The surface this nanobody covers, on an N-acetyltransferase domain-containing protein from Bacillota, is assembled from helices, strands and loops, and is rich in aromatic rings and prolines.

The target sequence: MITLHAIDKDNWEDCIRLKPTPEQEKWIAPNLYSIAEAQFMEGFETRAIYHDEEMIGFVMYGLHPHDDNYWIYRFMIDGKFQGLHYAKPAIRLVLEEIRSSPDTTDDVMLCYKPENERAERLYSQIGFKEAGIAPWGDVMAKYSFIE

The starting nanobody: EVQLVESGGGLVQPGGSLRLSCAASGRTFNIGIMAWYRQAPGKGRELVAGISRDGDTIYADSVKGRFTISRDNAKNTLYLQMNSLRPEDTAVYYCVAAEPLGGGKYSNPPYYIWYWGQGTLVTVSS

Co-folded model of the target and the binder:
């Protein structure tokens, strides 16, 4: 059972110990950085991702104050738990939290590096569609609730 | 706050050239990336070219070799030199500036404020 939990005083140290694969470390901010950064990013939420009683990952998402879209800003599954089909249900739970929010949006945005084929496959299988190239070179992708 | 004003659009024949300009004013110190986007009738906005403060550039495949982006940091002005224009280049061209809101150490994705100009129309008529 995949669940999302707020980051709190009881779980944050476990969360910062999660590590992506060594290859992914060059693309993915450490969870400590993201949790600290979130304090300064109005409208963004952090969640620990659990499979049953075991913490397996982290996600940060929120409503961007200047483009009026929700963004999935950071997402990782610890390397020990990759390849076990946990990522897709975790992202679907994030999408459901957004859809249920009173300030929800028609679309949810995210970015990934063009060379990140794993991210491309994951998000495409969930239903994200490419929405252009960001001016810093990332692929932008969009999930629409109204389709 | 940043204001962006585009100029230089107009009607041009296929094979012709135009130079677009975008003047940035206001709190421009933190602008890290500037870009041109375009929107053809009935289509979504697409990236044309982007340029960082340090001068690193990216181009859409459809314009590579024909268009050149540049910026003058002293004048806070962005340029797009458009050569060998084709009818499919017809669009409203938007100047875009991106200001990072956070520390910016990790670029996945950077948290930016996006500023958009009102656009300038380029028509390539055959």

Every structure and binding outcome here is a computer prediction, with nothing measured. Each candidate makes replacements in the reference, meaning the best binder so far.

Gly103Val/Lys105Trp/Tyr112Met alters the binder's CDR3 loop, where Gly103 and Lys105 graze target Tyr33, while Tyr112 rests against target Trp136 and hydrogen-bonds through its backbone to target His64. Is this candidate predicted to bind less well than the start? Yes, less well. No reliable pose emerges, so contacts cannot tell us why.

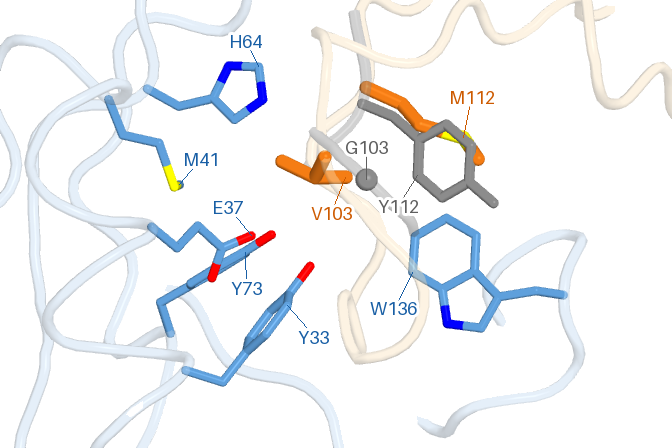
Tyr112Met and Gly103Val near target Tyr33, His64 and Trp136, with old side chains gray, new ones orange and target residues blue. The close-ups each come from a single predicted structure, whose polar contacts are dashed; the text follows the consensus of the predictions, so the two can differ.

Trp114Met replaces a CDR3 ring lying against target Pro135 and Trp136. Would you expect it to enhance affinity, reduce it or be neutral? It enhances predicted affinity and becomes the reference. Methionine keeps only the Pro135 contact, and binder Tyr111 loses its backbone hydrogen bond to target Tyr73. Contacts alone do not explain the gain, though a slimmer, flexible side chain may fit more easily.

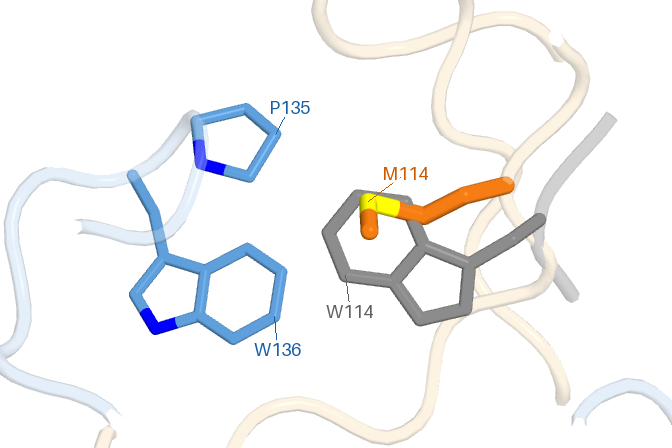
Trp114Met beside target Pro135 and Trp136.

Val96Phe/Tyr115Gln changes CDR3 residues that brush target Pro135 and His66, respectively. Is it tolerated without loss of affinity? No, predicted affinity falls. Phe96 packs against Pro135 and Gln115 finds no steady partner, while hydrogen bonds from binder Tyr37 to target Ile133 and binder Tyr112 to target His64 disappear. Perhaps these outweigh the contacts gained elsewhere.

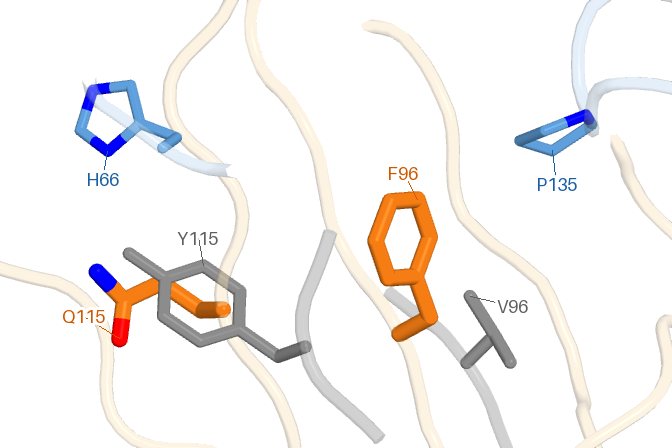
Val96Phe/Tyr115Gln with target His66 and Pro135.

Ile58Ser/Pro109Tyr/Pro110Tyr spans two binder loops. In CDR2, Ile58 skims target residues Ala134 to Gly137; in CDR3, Pro109 meets target Tyr73 and Cys111, and Pro110 meets target Trp136. Does this outperform the reference? No, it is predicted to underperform badly, with no dependable pose. Losing the prolines may loosen CDR3, but no replacement can be blamed individually.

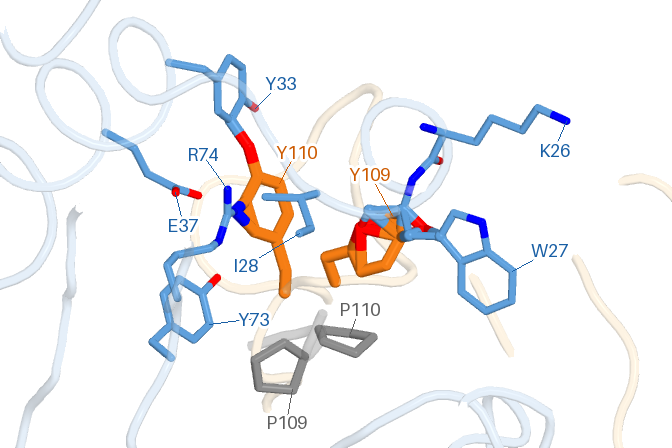
Pro109Tyr and Pro110Tyr near target Trp27, Tyr33, Tyr73 and Arg74.

Ile58Asp/Lys105Thr/Tyr115Asn changes the binder's lightly engaged Ile58 and Tyr115, plus Lys105, whose backbone hydrogen-bonds to target Tyr33. What is the net effect? A large loss in computed binding. The pose is uncertain, so a penalty for placing charge beside the target's Pro135 loop is only a guess.

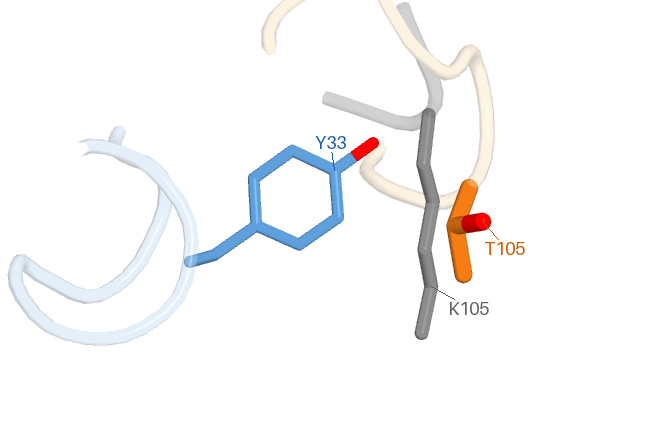
Lys105Thr beside target Tyr33.

Tyr106Ile/Asn108Tyr moves an aromatic ring along CDR3. Tyr106 covers target Ala29, Pro30 and Tyr33, and Asn108 makes a backbone hydrogen bond to target Arg74. Is this a better binder? Yes, it is predicted to be, and it becomes the reference. Ile106 has no steady contact, but Tyr108 takes over Ala29 and Tyr33, and binder Leu101 gains target Met41 and Pro65. The ring may serve this patch better from its new position.

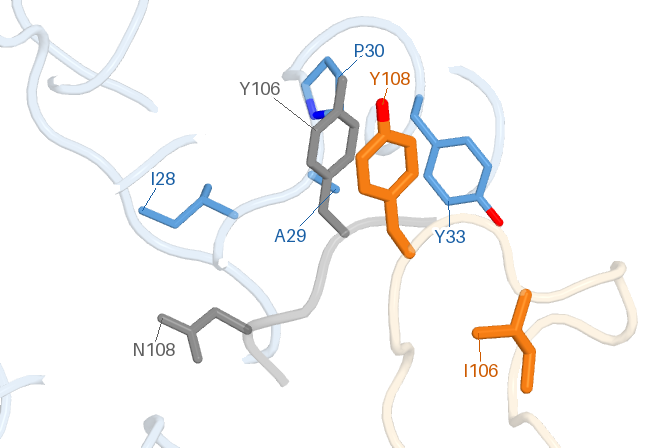
Tyr106Ile/Asn108Tyr near target Ala29, Pro30 and Tyr33, with the old binder laid onto the new pose.

Leu101Ser/Pro110Asp/Ile113Thr makes CDR3 more polar. Leu101 touches target Met41, His64 and Pro65, Pro110 target Tyr73, and Ile113 target His66. Does it bind less well? Yes, in the prediction. The pose shifts, bringing Ser101 to Tyr73 and Thr113 to His64, while Asp110 hardly reaches the target. Polar groups probably make poor substitutes for some of that nonpolar packing.

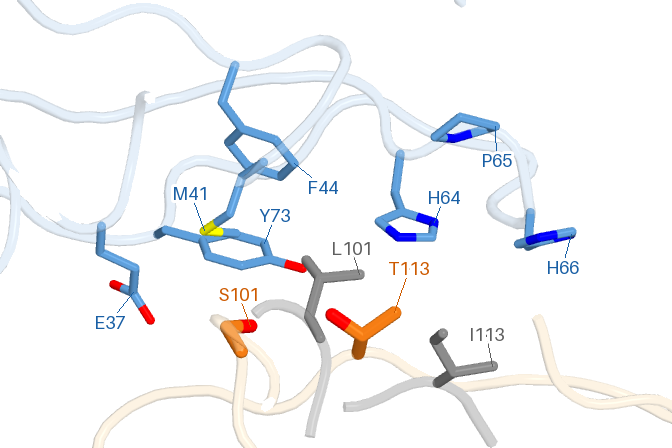
Leu101Ser and Ile113Thr near target Met41, His64, His66 and Tyr73.

Ala35Trp enlarges a CDR1 residue that sits against target Pro135. Is it enhancing, reducing or neutral? It sharply reduces predicted affinity, leaving no trustworthy pose. The likely reason is that a space suited to a methyl group cannot hold tryptophan's double ring.

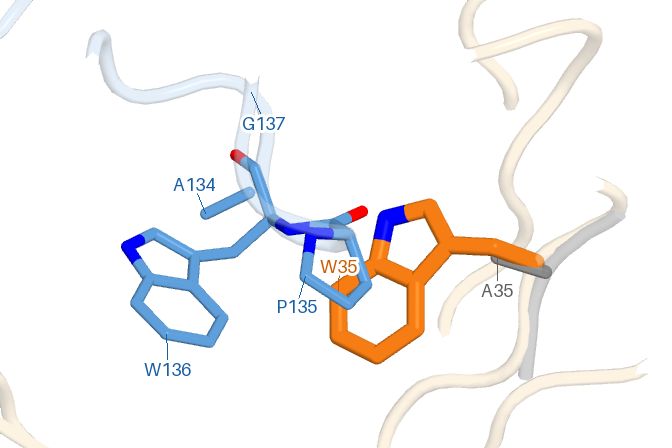
Ala35Trp laid onto the earlier pose, beside target Pro135 and Trp136.

Tyr112Gln replaces the CDR3 residue that leans on target Trp136 and bonds through its backbone to target His64. Is it tolerated? Yes, with predicted affinity about unchanged, so the reference stays. Gln112 hydrogen-bonds to His64 and packs against it and target His66, while other contacts come and go. The ring appears dispensable.

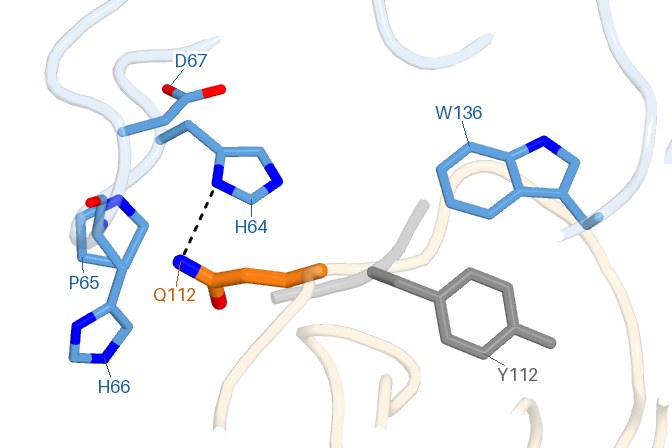
Tyr112Gln with target His64, His66 and Trp136.

Tyr112Trp/Ile113Leu enlarges that same ring and reshapes its neighbor, which touches target His66. Does it outperform the reference? No, they are predicted to perform alike, and the reference stands. Trp112 contacts target Phe44, His64, Trp71 and Tyr73, hydrogen-bonding to Tyr73, and Leu113 keeps His66. A busier interface, then, need not rank higher.

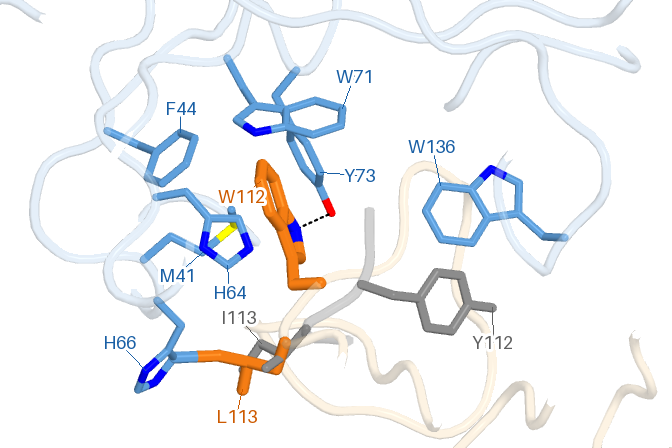
Tyr112Trp/Ile113Leu among target Phe44, His64, His66, Trp71 and Tyr73.

Ile58His/Tyr112Ser changes the CDR2 residue skimming target Pro135, Trp136 and Gly137, and removes the CDR3 ring lying on Trp136. What is the net effect? A gain in predicted binding, and a new reference. His58 hydrogen-bonds to the backbone of Pro135 and Gly137 and packs against Trp136, while Ser112 bonds to target His64. Histidine plausibly suits this loop by offering both a flat face and polar nitrogens, although neither replacement is tested alone.

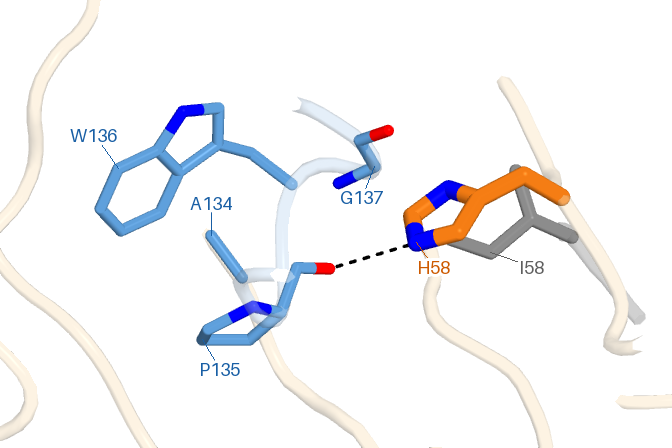
Ile58His beside target Ala134, Pro135, Trp136 and Gly137.

Ile106Trp/Pro110Tyr adds aromatics to CDR3. The backbone of Ile106 bonds to target Tyr33, and Pro110 nestles among target Trp71, Tyr73, Cys111 and Trp136. Is this the better binder? No, it is predicted to be poorer. In a shifted pose, Trp106 covers target Ala29, Pro30 and Tyr33, but Tyr110 holds no lasting contact. Vacating the proline's niche may cost more than tryptophan returns.

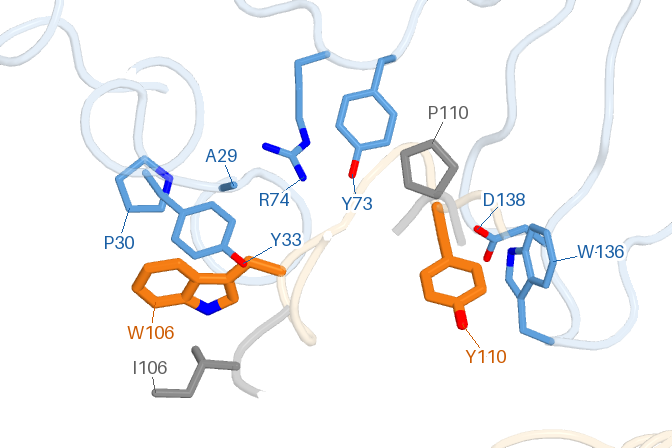
Ile106Trp/Pro110Tyr near target Pro30, Tyr33, Tyr73 and Trp136.

Ile33Val/Ile106Tyr/Tyr108Asn trims a CDR1 contact with target Pro135 and Trp136 and moves the CDR3 ring back. Ile106 bonds to target Tyr33, while Tyr108 covers target Ala29, Pro30 and Tyr33 and bonds through its backbone to target Arg74. Does this bind less well? Yes, as modelled. The pose shifts: Val33 keeps its partners and Tyr106 takes the ring's patch, but Asn108 is left almost unengaged, which may explain the decline.

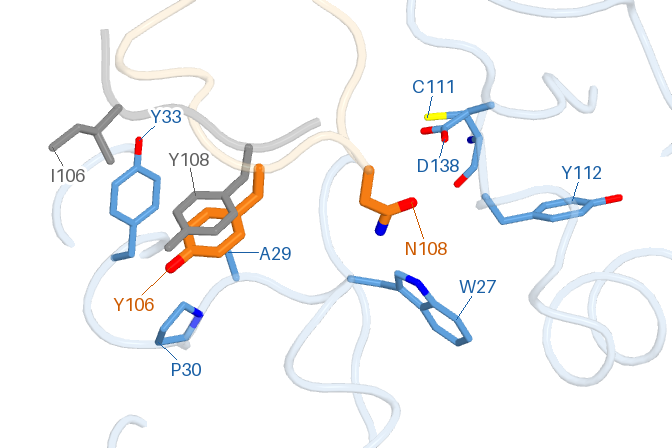
Ile106Tyr and Tyr108Asn near target Ala29, Tyr33 and Cys111, with the old binder laid onto the new pose.

Ile33Val alone removes one carbon from the side chain facing target Pro135 and Trp136. How would you classify it? As neutral for predicted affinity, leaving the reference in place. Valine reaches both partners, so the extra carbon seems unnecessary.

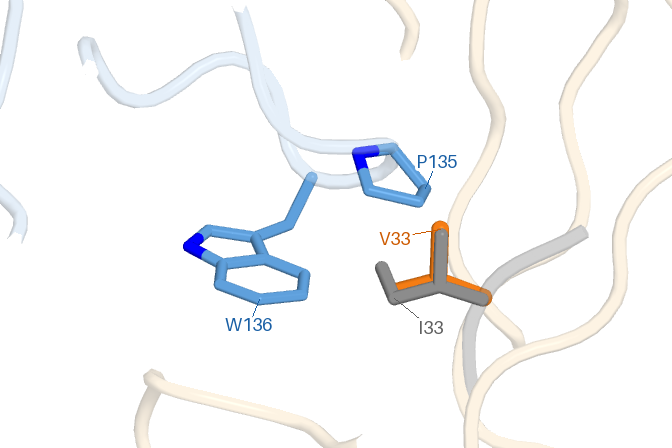
Ile33Val against target Pro135 and Trp136.

Tyr108Asn alone takes the ring off target Ala29, Pro30 and Tyr33. Is that tolerated without loss? No, predicted affinity drops. Asn108 still touches Ala29 and Tyr33 and keeps the backbone bond to target Arg74, but misses Pro30. In this pose, a small amide probably covers the patch less well.

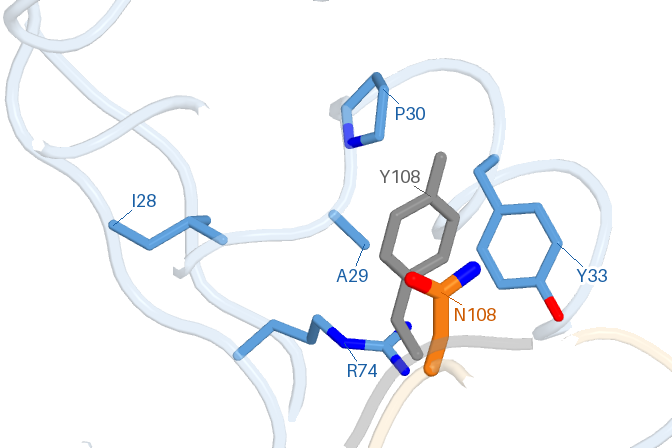
Tyr108Asn with target Ala29, Pro30, Tyr33 and Arg74.

Leu101Gly removes a CDR3 side chain touching target Met41, Phe44, His64, Pro65 and Tyr73. Does it outperform the reference? No, their computed binding is similar, and the reference is kept. Glycine only grazes the target, suggesting that leucine's broad contact brings little net benefit.

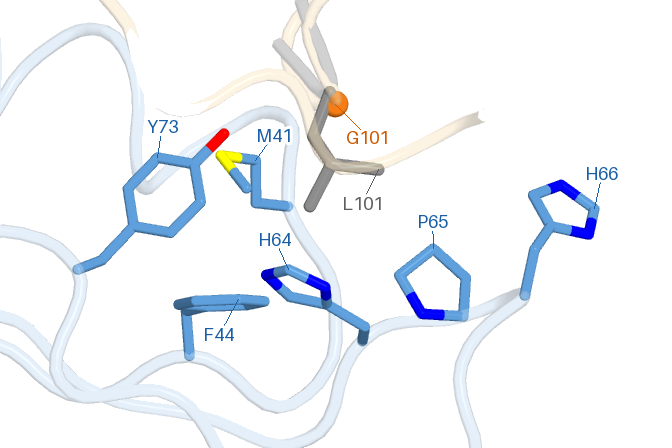
Leu101Gly near target Met41, Phe44, His64, Pro65 and Tyr73.

Ile33Val/Ala98Val/Tyr108Asn combines the trim beside target Trp136 and removal of the ring on target Tyr33 with enlargement of CDR3 Ala98, which just reaches target Pro135. What is the net effect? A large gain in predicted binding, making this the reference. Val98 joins Val33 against Pro135, the pose shifts, and Asn108 packs against target Tyr73 and Arg74. The backbones of binder Lys105, Ser107 and Pro110 gain hydrogen bonds to target Tyr33, Arg74 and His64, respectively. Since Ile33Val alone is neutral and Tyr108Asn alone unfavorable, Ala98Val probably makes the difference, though it may need their company.

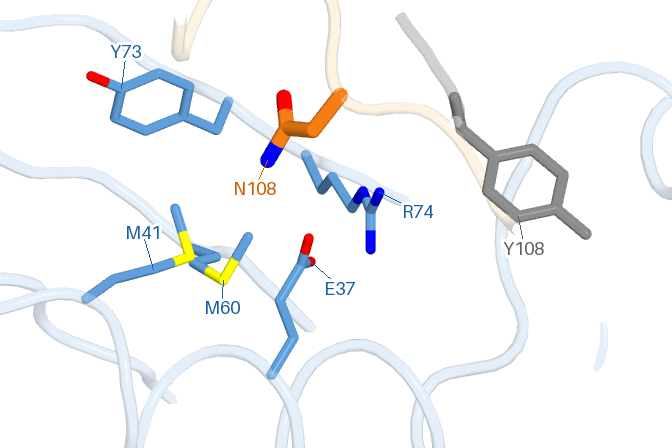
Tyr108Asn near target Tyr73 and Arg74, with the old binder laid onto the new pose.

That candidate is the best overall, with a confidently modelled interface and predicted binding far better than the start's. It carries Ile33Val/Ile58His/Ala98Val/Tyr106Ile/Tyr112Ser/Trp114Met, with position 108 back at asparagine.

Its sequence: EVQLVESGGGLVQPGGSLRLSCAASGRTFNIGVMAWYRQAPGKGRELVAGISRDGDTHYADSVKGRFTISRDNAKNTLYLQMNSLRPEDTAVYYCVAVEPLGGGKISNPPYSIMYWGQGTLVTVSS

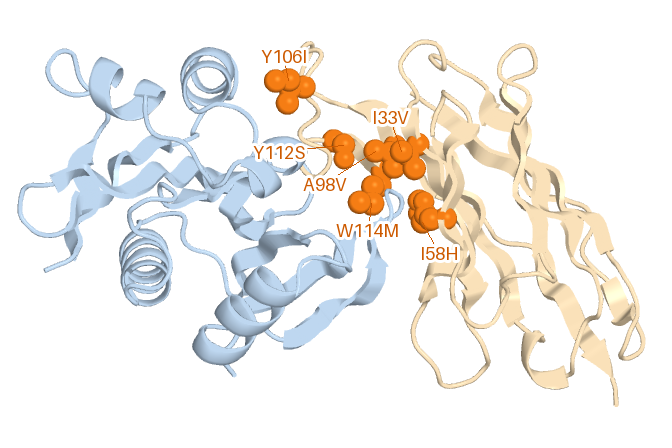
The final complex, with the target pale blue, the binder pale orange and side chains that differ from the start as orange spheres.

So what does this target want? Around its Pro135 and Trp136, the predictions favor modest nonpolar binder side chains: Val33 or Ile33, Ala35, Val96, Val98 and Met114. Binder Tyr37 and His58 add rings that hydrogen-bond to the nearby target backbone. The predictions also favor a CDR3 that seats Pro110 among target Trp71, Tyr73, Cys111 and Trp136 and offers its backbone to target Tyr33, His64 and Arg74.

Binder position 112 accepts varied side chains, position 101 can do without one, and the choice of tyrosine or asparagine at 108 appears to depend on the pose. The predictions argue against great bulk at binder position 35 and, less directly because other replacements came along, against phenylalanine at 96, serine or aspartate at 58, and giving up the proline at 110.